Designing a minibinder against a peroxiredoxin

The target is a peroxiredoxin from Pseudomonadota.

Target sequence: KKPMDFSLQQALKKGPVVLYFFPAAFTKGCTLEAHDFAEATDQFNKLGATVVGVTAGNIDQVDKFSEVECRNKFAVAADPGAKVAGEYQTQMQMNGKTLSDRTSFVIAPDGKILLSYTDRNPDAHIEKTMAAVKQYAQTHS

Starting binder: MTLEEMREEVRKRLSPEEFEAVERDFEREAAKFRARGMSERKLKNLKRIEYFELAFGLPLDPDQHPEFREYLDSLPDDQ

Predicted structure:
């Protein structure tokens, strides 16, 4: 599979970016989180934010995961070896593999991290990221 | 493996009280996600993965886990 072509810098030119890391495609928590982000994507986009998911687990399945679970609402990028997760200090070890933890970032167009939220429970990630995006939109509209 | 086969693998690994708690917690979670638009078909698939995780651990490397590969191959192409 082709490596991630996502350019954070290009996405940031359009507005804030919700960059969320999840451990592995097609696991229970990751499926639940993907559903919630897909449901919320239109609202994020209306606020000027782009949603991007990133994972190092089951990376050959990322395209199918994006179609089936994310319903093509947002991009999901494969992170071989969790290299990008390492740059964001959100790596973890599981079953002998280096994966990302469940961490959501909201990044302002100037590159400032507005939110860094790690929680194994997927439920709060939408609330936390949406609040950060709304706050940014209110002060930069 | 079918949903029932996976369910029986989980039942073997838990006490009756633990198994009932798993079922109750999933029903609560399923109601939440149904209200958020998740279809019954996806909820059943989610239950299969939950049982897989409880019985065998996180489903990683489908080429090394025939049950996980079978699950992935069963997913529809309807999006």
């Amino acid at each position: 599979k082709k490596p991630m072509d996502f350019s954070l810098q290009q996405a940031l030119k359009k507005g804030p970016v919700v960059l969320y890391f999840f451990p592995a495609a097609f696991t229970k928590g990751c499926t639940l989180e993907a559903h919630d982000f897909a449901e919320a994507t239109d609202q994020f986009n209306k606020l000027g934010a782009t949603v991007v998911g990133v994972t190092a687990g089951n990376i050959d399945q990322v395209d199918k995961f994006s179609e089936v679970e994310c319903r093509n609402k947002f991009a999901v990028a494969a992170d071989p070896g969790a290299k990008v997760a390492g740059e964001y200090q959100t790596q973890m070890q599981m079953n002998g593999k280096t994966l990302s933890d469940r961490t959501s970032f909201v990044i302002a167009p100037d590159g400032k991290i507005l939110l860094s939220y790690t929680d194994r429970n997927p439920d709060a990630h939408i609330e936390k990221t949406m609040a950060a995006v709304k706050q940014y939109a209110q002060t930069h509209s | 493996m079918t949903l029932e086969e996976m369910r029986e693998e989980v039942r073997k690994r838990l006490s009756p009280e633990e198994f009932e708690a798993v079922e109750r917690d999933f029903e609560r979670e399923a109601a939440k996600f149904r209200a958020r638009g998740m279809s019954e078909r996806k909820l059943k698939n989610l239950k299969r993965i939950e049982y897989f995780e409880l019985a065998f651990g996180l489903p990683l490397d489908p080429d090394q886990h025939p049950e996980f590969r079978e699950y992935l191959d069963s997913l529809p192409d309807d999006q």

All structures and outcomes here are computed predictions, and none has been checked by experiment.

Problem: Binder Ile49, in helix 3, rests against target Thr27 and Lys28. What does I49F do?

Solution: It underperforms the starting design in silico and is dropped. The ring also reaches target Phe26 and Thr31, but elsewhere binder Arg36 loses a backbone hydrogen bond to target His35, and binder Leu75 leaves target Lys64. A rigid ring may fit here only by shifting its neighbours.

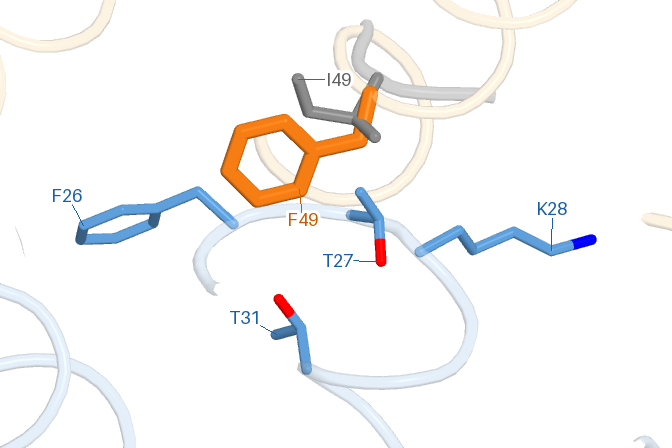
I49F beside target Phe26, Thr27, Lys28 and Thr31, with the old side chain gray, the new one orange and the target blue. The close-ups each come from a single predicted structure, whose polar contacts are dashed; only those that persist from model to model count as bonds in the text.

Problem: Binder Glu29 and Glu50 form salt bridges with target Lys28, binder Met38 lies against target His35, and binder Arg69 grazes target Gln61. How do E29M, M38L, E50L and R69M fare together?

Solution: The variant badly underperforms in silico, and no reliable placement on the target is found. Stripping the acidic partners from Lys28 is a plausible cause, though no single change can be blamed.

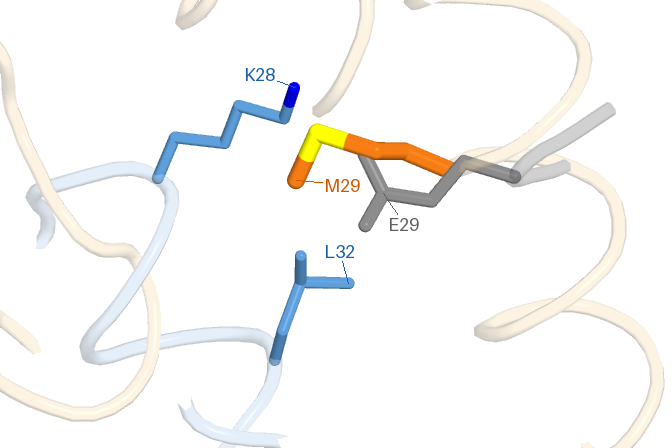
E29M, laid onto the earlier design's pose, near target Lys28 and Leu32.

Problem: Binder Leu58, in the loop after helix 3, contacts target Thr27 and Met94. What follows from L58N?

Solution: Again the design underperforms by a wide margin in silico, and its position is uncertain. Asparagine is smaller and polar, so this patch probably needs a substantial nonpolar surface against it.

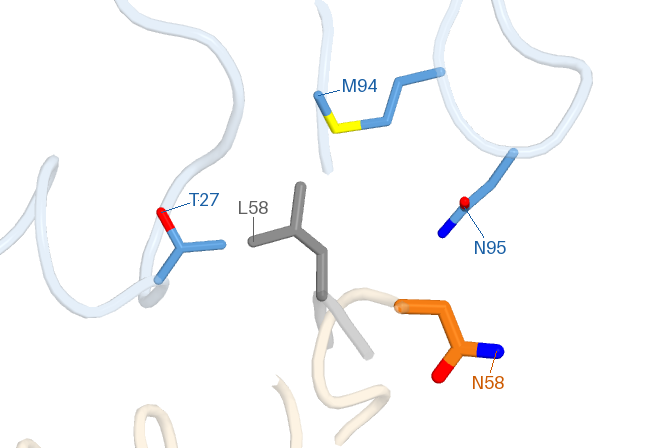
L58N, laid onto the earlier design's pose, near target Thr27, Met94 and Asn95.

Problem: This round combines I49M, A55I, L60P and L75I. Binder Ile49 touches target Thr27 and Lys28, while binder Ala55 has no lasting target contact. Binder Leu60 meets target Asn95 and Leu99, and binder Leu75 meets target Phe26 and Lys64. What is the net effect?

Solution: The combination outperforms the start in silico and becomes the running best. Met49 spans target Phe26, Thr27, Lys28 and Thr31, as phenylalanine did, but its flexible chain may fit more easily. Ile75 adds target Val68 and a backbone hydrogen bond to Lys64. Pro60 makes only light contact and may stiffen its loop, while Ile55 stays off the interface. Binder Arg36 also gains a salt bridge to target Glu39. The credit belongs to the group.

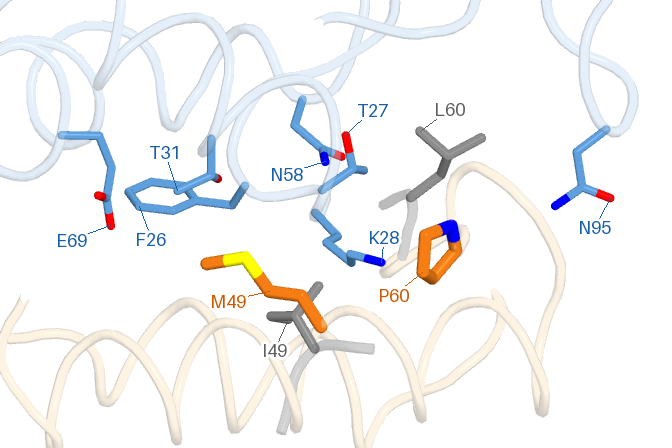
I49M and L60P with target Phe26, Thr27, Lys28, Thr31, Asn58 and Asn95.

Problem: Binder Phe26 brushes target Lys28, and binder Phe33 covers target Leu32, His35 and Asp36. Binder Leu46 sits against target Lys28, Thr31 and Leu32, and binder Ile75 against target Phe26, Lys64 and Val68. What happens with F26Y, F33I, L46Y and I75V?

Solution: In silico, the set greatly underperforms the running best. Binder Tyr26 has no stable contact, Ile33 keeps only target Leu32, Tyr46 keeps only Lys28, and Val75 no longer reaches Val68. The loss probably reflects thinner packing at several places at once.

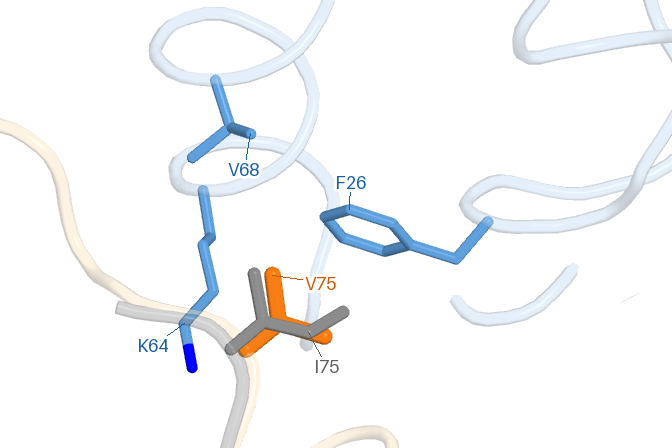
I75V beside target Phe26, Lys64 and Val68.

Problem: Binder Met49 lies across target Phe26, Thr27, Lys28 and Thr31, and binder Leu58 touches target Thr27 and Met94. Binder Pro59 contacts target Ala24, Met94 and Leu99, with a backbone hydrogen bond to Asn95. How do M49H, L58K and P59S compare?

Solution: They underperform heavily in silico. His49 retains only target Phe26, hydrogen bonding to its backbone. Lys58 just skims target Asn95, and Ser59 makes a backbone hydrogen bond to target Lys97. These polar contacts apparently cannot replace the nonpolar packing given up.

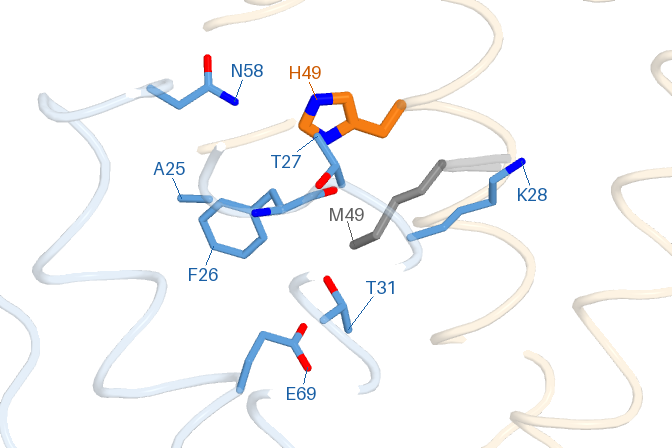
M49H near target Phe26, Thr27, Lys28 and Thr31.

Problem: Binder Phe68, in helix 4, now has only glancing contact with target Phe26 and Asn58. What does F68A do?

Solution: This change alone makes the design underperform severely in silico. Ala68 has no persistent target contact, and binder Leu72 picks up target Asn58 while losing its backbone hydrogen bond to Lys64. The ring may brace helix 4, which would matter more than its light contacts suggest.

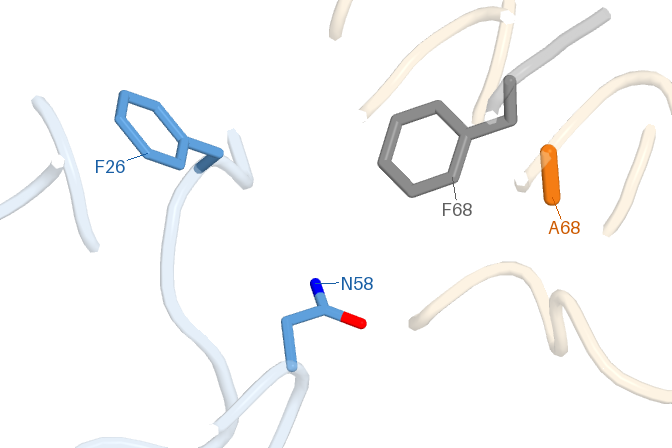
F68A near target Phe26 and Asn58.

Problem: Binder His65, in the loop before helix 4, makes no consistent contact with the target. What is the effect of H65D?

Solution: The variant underperforms by a long way in silico. Asp65 does not engage the target either, but the salt bridge from binder Arg69 to target Asp60 disappears. The new negative charge might divert Arg69 or disturb the loop, although the contacts leave the size of the drop unexplained.

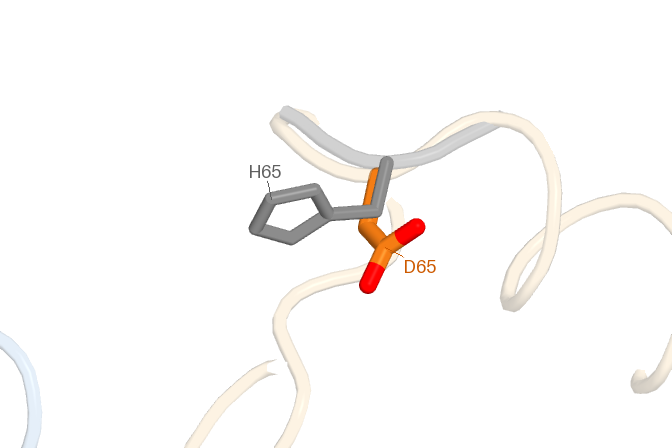
H65D, with no target residue close enough to be drawn.

Problem: Binder Phe33 contacts target Leu32, His35 and Asp36. Binder Glu53 touches target Thr27 and hydrogen bonds to the backbone of Lys28, while binder Asp73 grazes target Gln61 and Lys64. What comes of F33W, E53M and D73E?

Solution: Together they underperform sharply in silico, with no dependable binding arrangement. Methionine cannot reproduce the glutamate's hydrogen bond, and tryptophan may be too bulky, but these explanations cannot be separated.

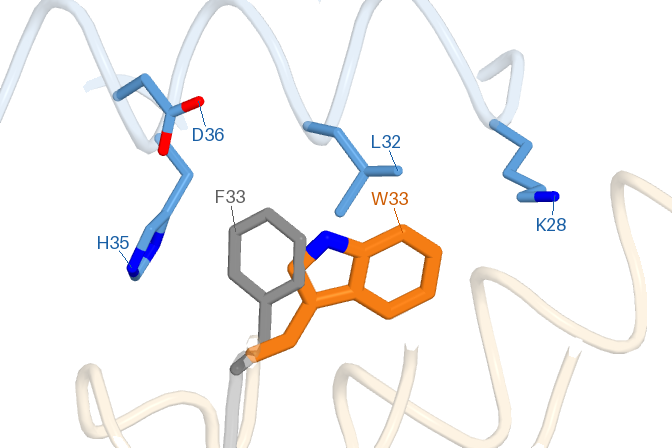
F33W, laid onto the earlier design's pose, near target Leu32, His35 and Asp36.

Problem: The ring of binder Phe33, in helix 2, sits against target Leu32, His35 and Asp36. What about F33Y alone?

Solution: It outperforms the running best in silico and is carried forward. Tyrosine preserves the ring's contacts and adds a hydrogen bond to target Asp36. The likely benefit is a hydroxyl that meets a nearby acid at no cost in packing.

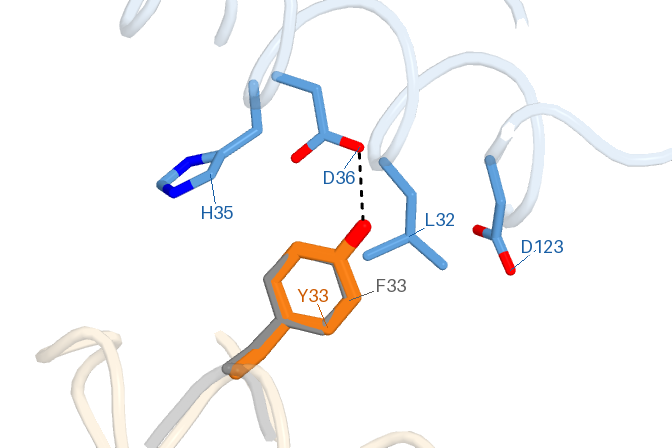
F33Y beside target Leu32, His35 and Asp36.

Problem: Binder Pro62 sits in a loop and lightly touches target Asn58. How does P62A fare?

Solution: The design underperforms in silico. Ala62 loses even that faint contact. Proline restricts the backbone, so its main contribution may be to hold the loop in shape.

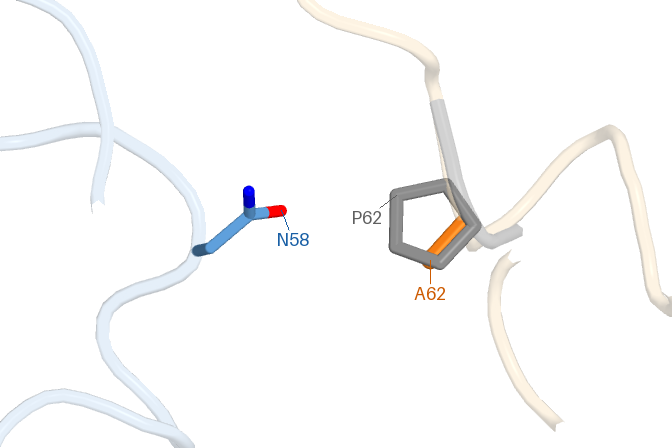
P62A near target Asn58.

Problem: Binder Phe56, in helix 3, only brushes target Asn95. What does F56L do?

Solution: In silico, it underperforms the running best. Leu56 brushes the same residue, while binder Arg36 loses its salt bridge to target Glu39. The local contacts offer no clear explanation.

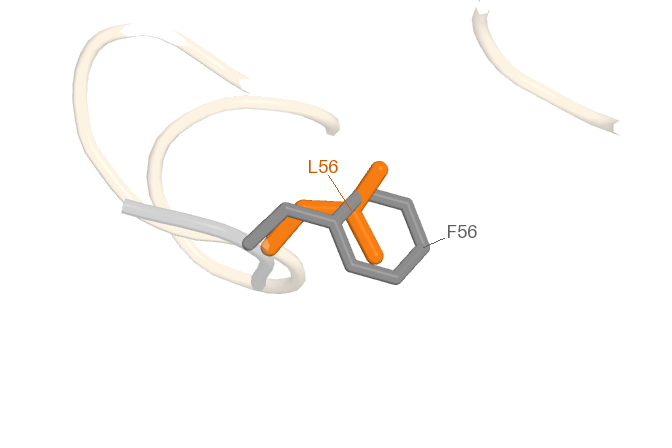
F56L, with no target residue close enough to be drawn.

Problem: Binder Glu29 pairs with target Lys28 and touches Leu32, but also lies near the like charge of target Asp123. Binder Lys32 hardly reaches Asp123, and binder Leu58 contacts target Thr27 and Met94. What results from E29T, K32R and L58Y?

Solution: This variant outperforms the running best in silico and takes its place. Thr29 gives up the salt bridge and only grazes target Leu32, but removes the charge conflict, and Arg32 forms a salt bridge with Asp123. Tyr58 keeps the leucine's contacts, adds target Pro23 and hydrogen bonds to Thr27. Both improved charge matching and the larger ring could contribute.

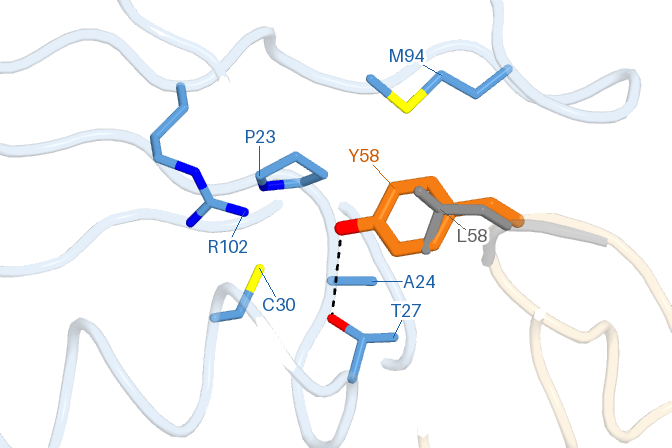
L58Y among target Pro23, Ala24, Thr27, Cys30, Met94 and Arg102.

Problem: Binder Met6 and Arg11, in helix 1, have no regular target contact, and binder Phe56 skims target Asn95. How do M6L, R11K and F56L do together?

Solution: The variant performs about level with the running best in silico and is not adopted. Leu6 and Lys11 stay off the interface, and Leu56 still skims Asn95. Since F56L underperformed alone in an earlier design, its cost may depend on the surrounding sequence.

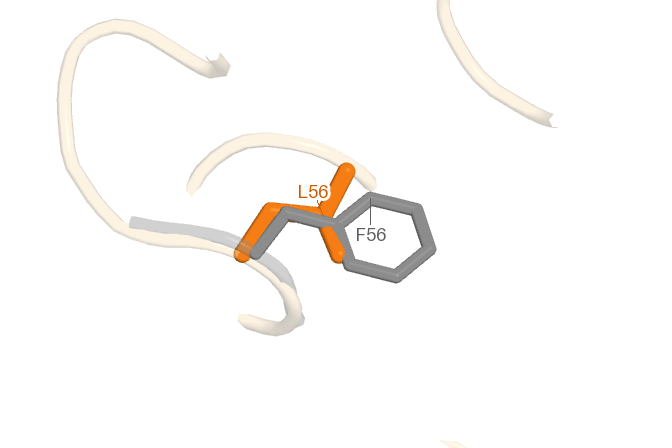
F56L, shown without target residues because none is near enough.

Problem: Binder Met49 contacts target Phe26, Thr27, Lys28 and Thr31. Binder Glu50 forms a salt bridge with target Lys28, binder Glu53 hydrogen bonds to that lysine's backbone, and binder Pro62 grazes target Asn58. What follows from M49V, E50W, E53K and P62E?

Solution: The design underperforms drastically in silico, and its placement is unresolved. Losing the acids around target Lys28 while adding a positive charge there is a likely problem. The shorter valine and the missing proline could also matter.

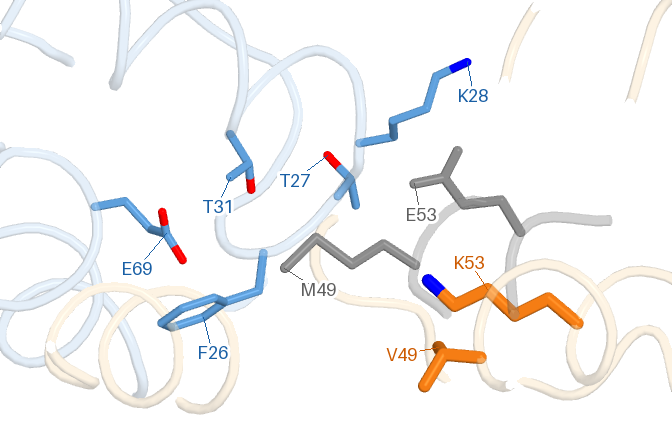
M49V and E53K, laid onto the earlier design's pose, near target Phe26, Thr27, Lys28 and Thr31.

Problem: Binder Leu72, in helix 4, lies against target Phe26 and Gln61 and makes a backbone hydrogen bond with Lys64. What does L72H do?

Solution: It underperforms by a large margin in silico. His72 keeps only target Phe26, and binder Ile75 stops nestling against target Lys64. A flat, polar ring seems a poor substitute for leucine in seating this end of the binder.

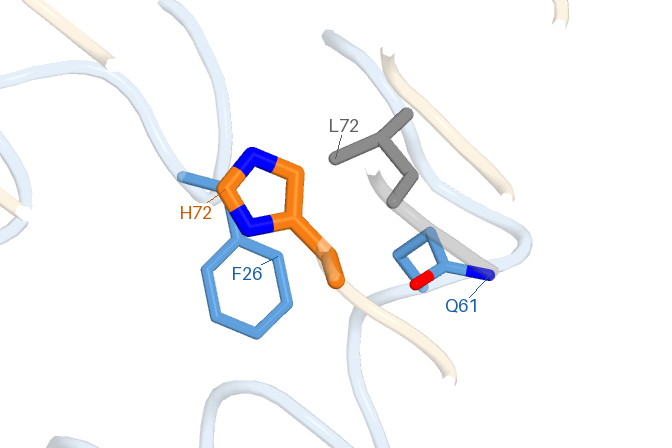
L72H beside target Phe26 and Gln61.

The overall best design carries E29T, K32R, F33Y, I49M, A55I, L58Y, L60P and L75I. It far outperforms the start in silico, with a confidently predicted interface.

Final binder: MTLEEMREEVRKRLSPEEFEAVERDFERTAARYRARGMSERKLKNLKRMEYFELIFGYPPDPDQHPEFREYLDSIPDDQ

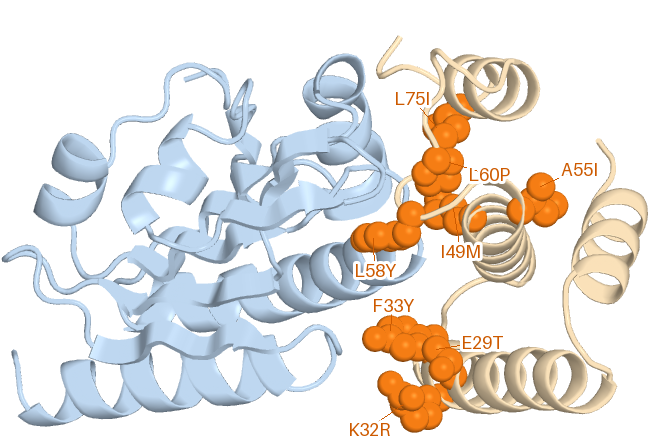
The final complex, with the target pale blue, the binder pale orange and the side chains that differ from the start as orange spheres.

The predictions favor nonpolar coverage of the target surface from Phe26 to Leu32, supplied by binder Leu46, a flexible Met49, and Leu72. Binder Ile75 extends this to target Lys64 and Val68, and Pro59 covers target Ala24, Met94 and Leu99. Tyrosine suits binder positions 33 and 58, where it both packs and hydrogen bonds, to target Asp36 and Thr27 respectively.

Around this packing, the favored design matches the target's charges. Binder Glu50 and Glu53 engage target Lys28, and binder Asp61 pairs with target Lys97. Binder Arg32, Arg36 and Arg69 face target Asp123, Asp36 and Glu39, and Asp60, in that order.

The predictions argue against asparagine at binder position 58, histidine at 72, phenylalanine at 49, and combinations that remove Glu50 or Glu53. They also favor keeping binder Pro62, His65 and Phe68, which have little direct contact with the target but may hold the interface in shape.